The target is a protein from Oscillospiraceae that contains a C-terminal domain of the kind found in the sporulation initiation factor Spo0A. The site is a helical surface bordered by a loop, and the binder is a 63-residue helical miniprotein.

Target sequence: MEIQIILRRLGVCTTYKGYKALVLAITLALEDENRLNSITREIYNEVAHQLDSTPSAIEKNLRTVVQRAWRMNPKDLEKMAGYKLEYMPSVSEFLDILFNYIQRSRLHRKK

Starting binder: MTREEARRLFEESPQAIHRHKKEFVELVARIRGLGDDPDKAASLLRRAQRQGPEGVLALLDAQ

In silico complex, binder last:
């Protein structure tokens, strides 16, 4: 599965707090990219509902995943972004990076 | 924020879009006449970002 492979490459394994929340967040964005325009309203609330949590807890869990990815594999994250990362991305930017990377991969993945 | 200011911020650091997301979206809405549909402006900016830095610069240079 694309998302799981990408997260493994970034050093984020299935046991990390926030892994499930992140997979769901990316899945929601892939269903409707406009959700990325207002991630608290469109993503955090829905992920929190599905995981029986709160939007604040979801944001914190996702931030922890971003911190891990940035610390463990910053060059791979930068490569996925396609531009220099001068500092740790926000959760919003991290979601944008992964979403765009997946969409670019899908556009080139024919045959 | 002016078009010229946004261009300078982005050229210095592509991550500026994420620090100043609302300002960049509002600018795109202005230069493309999308003030009554800010989600469309945000989507246009996101599509430009997908093409990399060159896509964003082209969007900012439109008109």
């Amino acid at each position: 599965m694309e998302i799981q492979i990408i997260l493994r490459r970034l050093g984020v394994c299935t046991t990390y707090k926030g892994y499930k929340a992140l997979v769901l967040a990316i899945t929601l964005a892939l269903e409707d990219e406009n959700r990325l325009n207002s991630i608290t309203r469109e993503i955090y609330n829905e992920v929190a509902h599905q995981l029986d949590s709160t939007p604040s807890a979801i944001e914190k869990n996702l931030r922890t995943v971003v911190q891990r990815a940035w610390r463990m594999n910053p060059k791979d994250l930068e490569k996925m972004a396609g531009y220099k990362l001068e500092y740790m991305p926000s959760v919003s930017e991290f979601l944008d990076i992964l979403f765009n990377y997946i969409q670019r991969s899908r556009l080139h993945r024919k045959k | 924020m002016t078009r010229e200011e946004a261009r300078r911020l982005f050229e210095e650091s592509p991550q500026a879009i994420h620090r100043h997301k609302k300002e960049f979206v509002e600018l795109v809405a202005r230069i493309r006449g999308l003030g009554d549909d800010p989600d469309k402006a945000a989507s246009l900016l996101r599509r430009a970002q997908r093409q990399g830095p060159e896509g964003v610069l082209a969007l900012l240079d439109a008109q």

All structures here, and all judgments of whether binding rises, falls or holds, are computed rather than measured.

Two binder helices make the starting interface. On helix 2, P14 rests against target Y83, Q15 and R19 engage the loop around target Y87, and H18 lies over target E93 and D96. On helix 4, D39 and S43 meet target N37 and N34, while R46 and R50 form salt bridges with target D96 and E33. Each variant is made from the best design so far, called the template, and compared with it.

The S13D variant's predicted affinity rises above that of the starting design. In the binder loop just before helix 2, serine only grazes target E86 and Y87. Aspartate lies against Y87 and hydrogen-bonds to it, and binder R50 also picks up a contact with target Q103. A carboxylate is a good hydrogen-bond acceptor, so the new bond plausibly explains the gain. D13 enters the template.

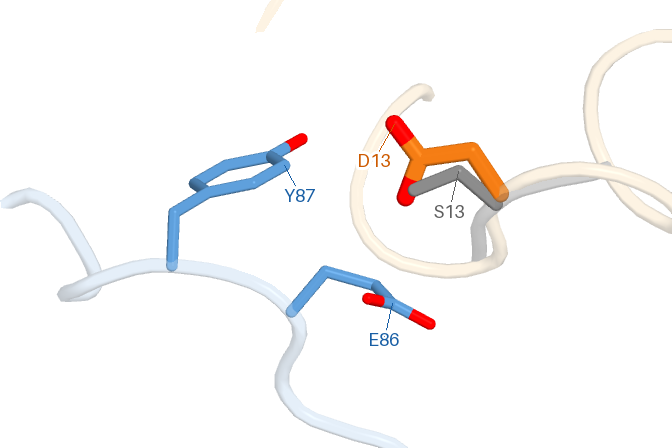
S13D, with the old side chain in gray, the new one in orange, and target E86 and Y87 in blue. Dashes in these pictures mark polar contacts in a single prediction; a bond that most other predictions lack is treated as absent in the text.

For R46Y, the verdict is a large predicted loss. In the template, this helix 4 arginine pairs with target E33 and D96, hydrogen-bonds to N37, and lies against L36 and F99. The variant cannot be placed reliably on the target. Tyrosine has no positive charge to offer the two acids, which may be part of the cost.

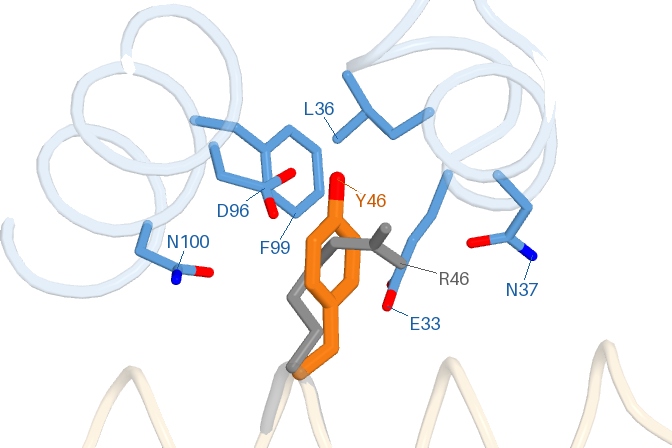
R46Y overlaid on the template's pose, among target E33, L36, N37, D96 and F99.

The Q15R variant of the binder is predicted to lose affinity. From helix 2, glutamine fits against target Y83, L85 and Y87, and hydrogen-bonds to E93 and to the backbone of E86 and Y87. No dependable model of the arginine complex emerges, but a longer side chain would probably struggle to reproduce those bonds.

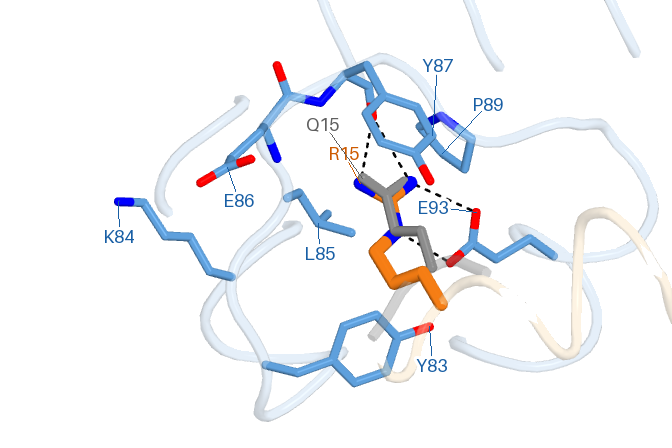
Q15R beside target Y83, L85, E86, Y87 and E93.

The R19V variant's computed affinity stays about level with the template's. Valine trades this helix 2 arginine's hydrogen bond to target Y87 for nonpolar contact with the same residue, while binder H18 gains a hydrogen bond to target Y83. These changes may roughly cancel. The template keeps R19.

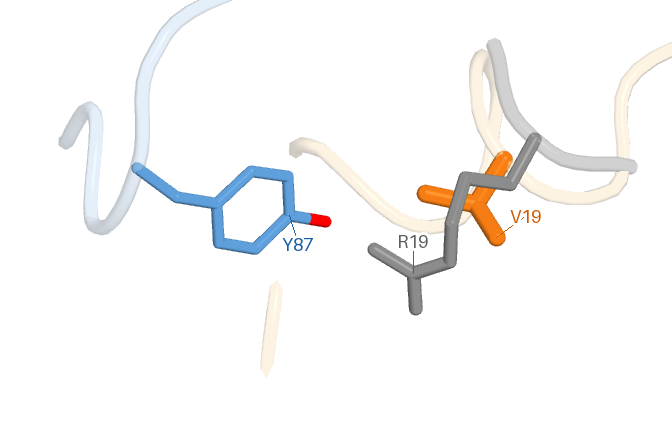
R19V next to target Y87.

The verdict on D39E is a large predicted loss. The helix 4 aspartate touches target N34 and hydrogen-bonds to N37, whereas the variant's position on the target is uncertain. Glutamate keeps the charge and adds one methylene, which suggests that length matters in this close polar contact.

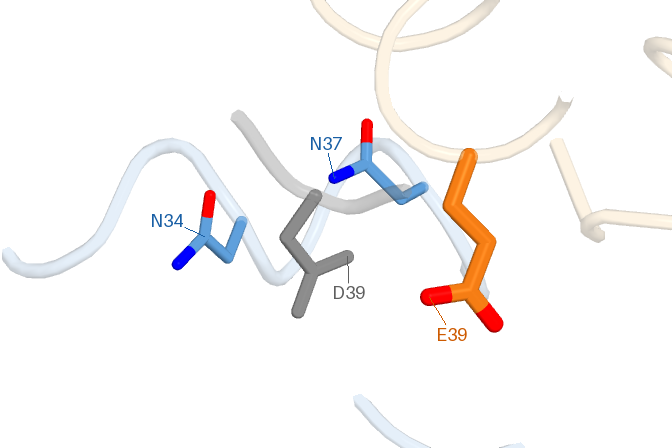
D39E superimposed on the template's pose, with target N34 and N37.

The R50Y variant is expected to bind much more weakly. Further along helix 4, arginine forms a salt bridge with target E33, runs along N100, Q103 and R104, and hydrogen-bonds to N100. With tyrosine there is no trustworthy bound structure. A rigid ring presumably cannot follow this polar surface as a long, flexible side chain does.

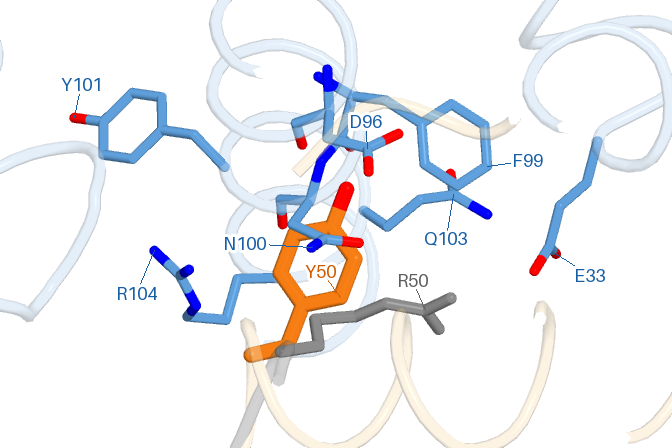
R50Y laid onto the template's pose, near target E33, N100, Q103 and R104.

The Q49L variant's predicted affinity climbs far above the template's. Glutamine at this helix 4 position hardly reaches target N100, whereas leucine settles against target Y83. Elsewhere, binder H18 gains a hydrogen bond to Y83, and the backbone of binder R46 gains one to target N100. The likely benefit is that a nearly idle polar group gives way to a hydrophobic one that covers an aromatic ring. L49 joins D13 in the template.

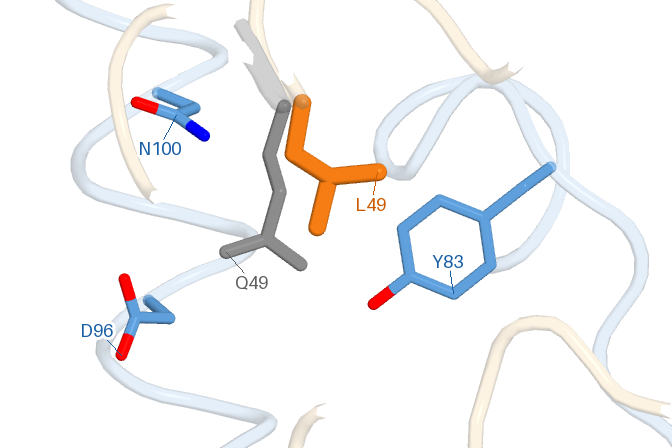
Q49L with target Y83, D96 and N100.

For R19Q, the computed verdict is a loss. Glutamine still touches target Y87 but lacks the arginine's hydrogen bond to it. Valine gives up the same bond at no evident cost on the earlier template, so the contacts alone do not explain the difference.

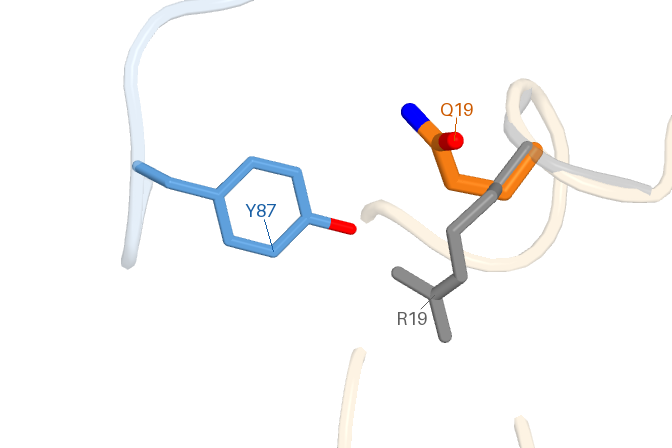
R19Q beside target Y87.

The R46K variant is predicted to lose much of its affinity. Arginine here links target E33, D96 and N37 while lying against L36 and F99, and the lysine variant finds no convincing placement. Since both lysine and tyrosine fall short, neither charge nor bulk seems sufficient. The position probably needs the broad guanidinium group, which donates hydrogen bonds in several directions at once.

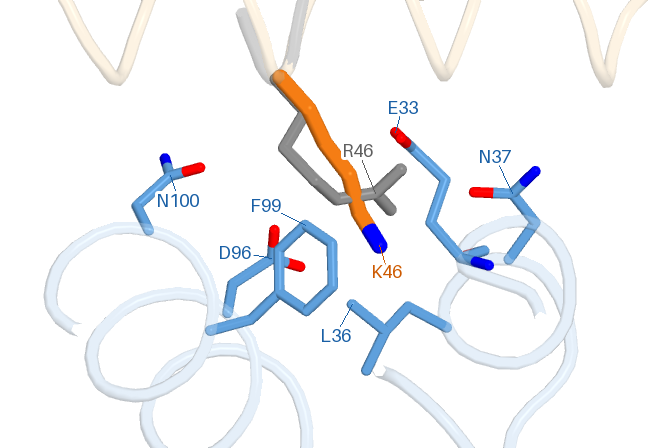
R46K overlaid on the template's pose, among target E33, L36, N37, D96 and F99.

The Q15K variant's modelled affinity sinks far below the template's. Glutamine's amide can both donate and accept hydrogen bonds, which suits the exposed backbone of target E86 and Y87. Lysine can only donate, and the chance to pair with target E93 apparently does not compensate. This is an inference, as the variant's bound geometry is unresolved.

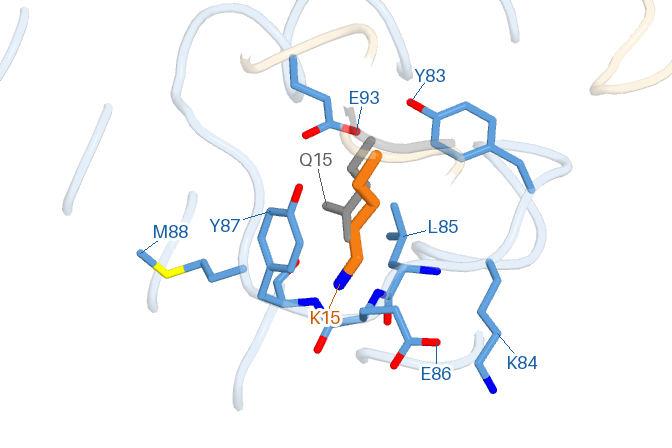
Q15K set on the template's pose, with target L85, E86, Y87 and E93.

Q15R is tried again, now on the template carrying L49, and the verdict is a large predicted loss. This time its contacts can be read. Arginine forms a salt bridge with target E93 and keeps the bond to the Y87 backbone, but gives up the one to the E86 backbone. Binder D13 also loses its hold on target Y87, although binder R50 regains a salt bridge with target E33. New charge pairs seem to be worth less here than a close fit to the loop.

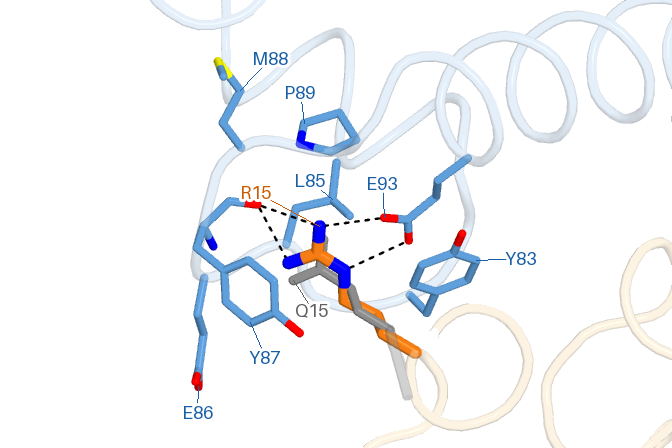
Q15R among target Y83, L85, E86, Y87 and E93.

The L49I variant of the binder is predicted to lose affinity sharply. Leucine lies against target Y83, and its isomer yields no reliable complex. The two are similarly hydrophobic, so shape is the likely cause: isoleucine branches next to the backbone, which changes its reach and suits a helix less well.

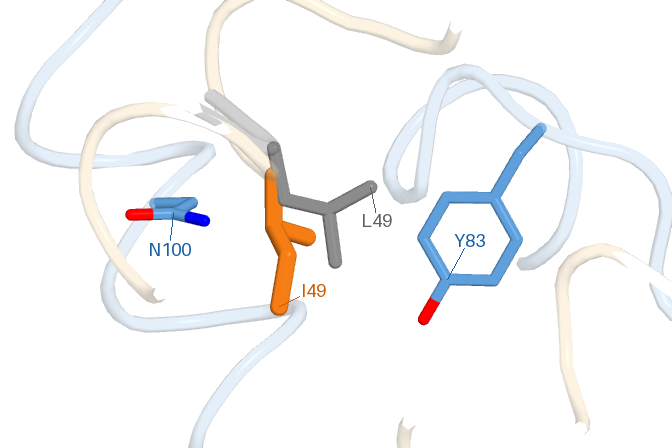
L49I superimposed on the template's pose, near target Y83 and N100.

The Q15M variant's expected affinity falls far below the template's. Methionine is close to glutamine in size but cannot replace its hydrogen bonds to target E93 and the loop backbone, and the model leaves its placement in doubt. Together with arginine and lysine, it suggests that this position needs both the length and the amide of glutamine.

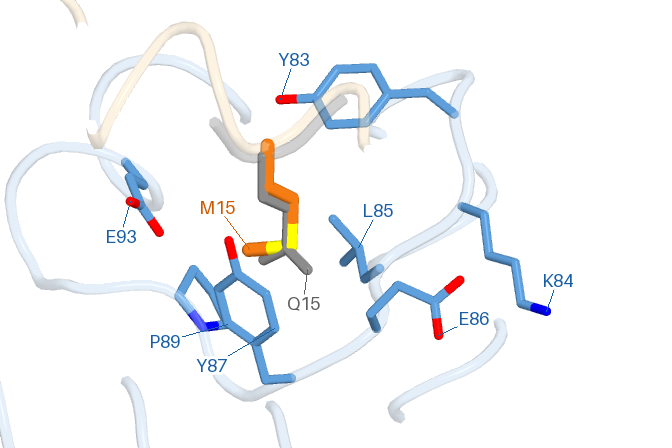
Q15M beside target L85, E86, Y87 and E93.

For R50K, the verdict is a large computed loss. In the current template, arginine hydrogen-bonds to target N100 and lies along Q103 and R104, with no salt bridge to E33. Lysine keeps the charge, yet like tyrosine it gives no well-defined complex. Arginine's reach and flat hydrogen-bonding head are probably what count.

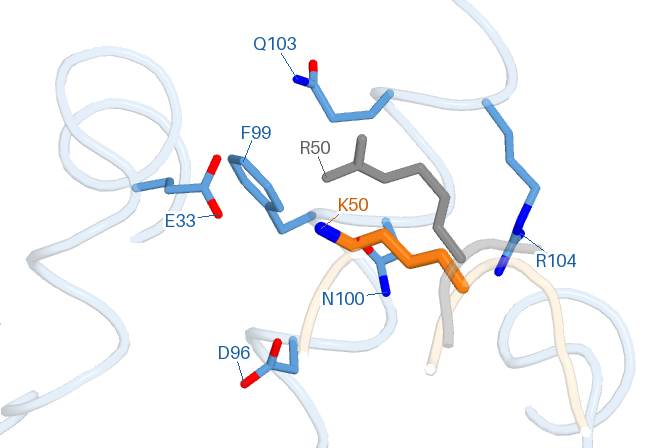
R50K laid onto the template's pose, with target E33, N100, Q103 and R104.

The S43H variant is predicted to bind far more weakly. This small helix 4 serine hydrogen-bonds to target E33 and N34. The histidine variant cannot be positioned with any certainty, perhaps because an imidazole ring is too large where the two proteins approach so closely.

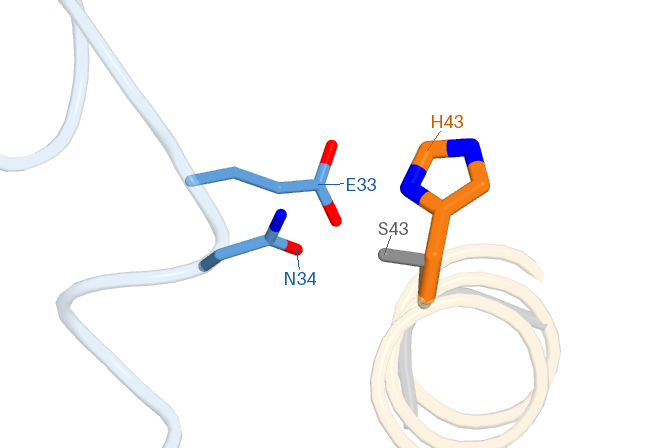
S43H overlaid on the template's pose, beside target E33 and N34.

The H18F variant's predicted affinity rises above the template's. On helix 2, histidine hydrogen-bonds to target Y83 and lies over E93 and D96. Phenylalanine drops the bond and keeps the other contacts, so no new partner explains the gain. A slightly larger nonpolar ring may cover the carbon portions of those side chains better, and cost less to remove from water. F18 is carried forward.

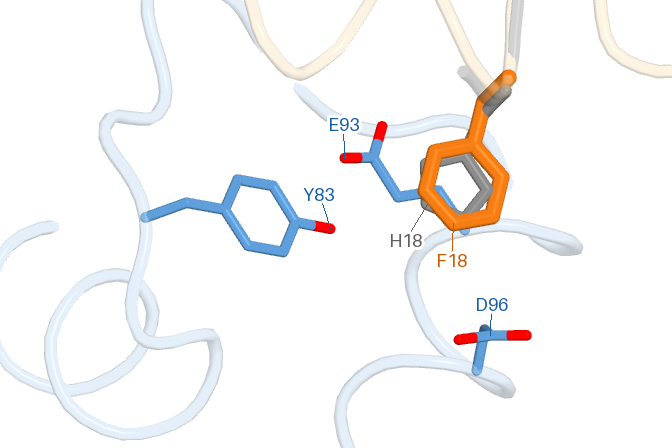
H18F with target Y83, E93 and D96.

The verdict on P14L is a large predicted loss. Proline sits at the start of helix 2 against target Y83, and no credible bound arrangement is found with leucine. Proline's compact ring restricts the backbone and may hold the neighbouring binder residues D13 and Q15 in position, which hydrophobicity alone would not do.

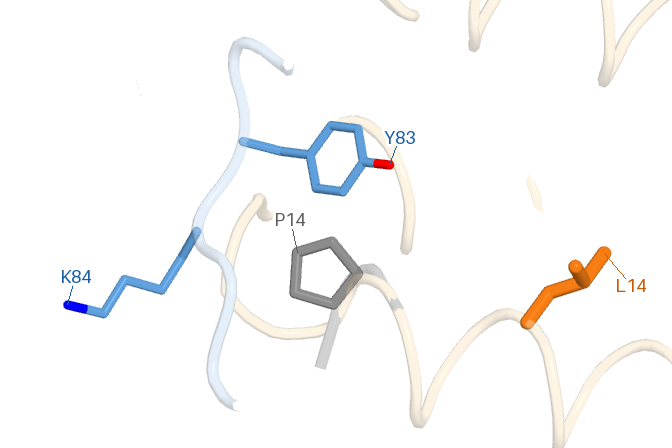
P14L set on the template's pose, near target Y83 and K84.

The best design overall is S13D/H18F/Q49L. Its predicted binding is far better than that of the start, and its interface is modelled with confidence.

Final binder: MTREEARRLFEEDPQAIFRHKKEFVELVARIRGLGDDPDKAASLLRRALRQGPEGVLALLDAQ

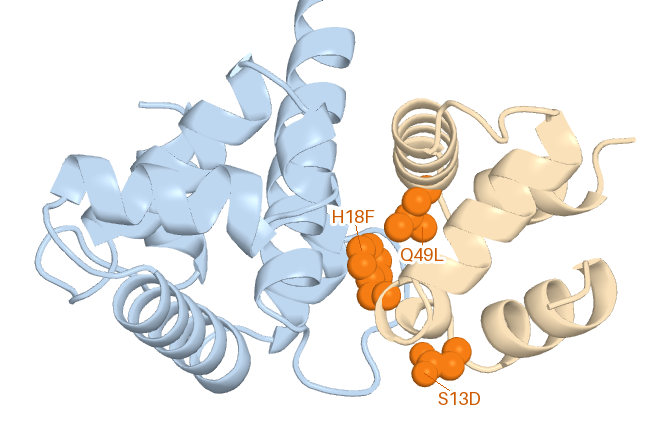
The final complex, with the target in pale blue, the binder in pale orange, and the side chains of S13D/H18F/Q49L as orange spheres.

The predictions favor a binder that grips both the target's loop and its helical face. At the loop, they favor glutamine at binder position 15 to bond with the target backbone and E93, and aspartate at 13 to bond with target Y87. Target Y83 is best met by proline at 14 and leucine at 49, while phenylalanine at 18 covers target E93 and D96. Binder position 19 has some latitude, accepting valine on one template though not glutamine on another.

On the helical face, the predictions favor arginine at binder position 46 between target E33 and D96, and another at 50 along target N100 and Q103. They also favor short polar side chains, aspartate at 39 and serine at 43, against target E33, N34 and N37. They argue against enlarging those two residues, replacing either arginine with lysine or tyrosine, putting a positive charge or methionine at 15, exchanging the proline at 14 for leucine, or using isoleucine at 49. On this surface, side-chain length and shape appear to matter even when charge or hydrophobicity is conserved.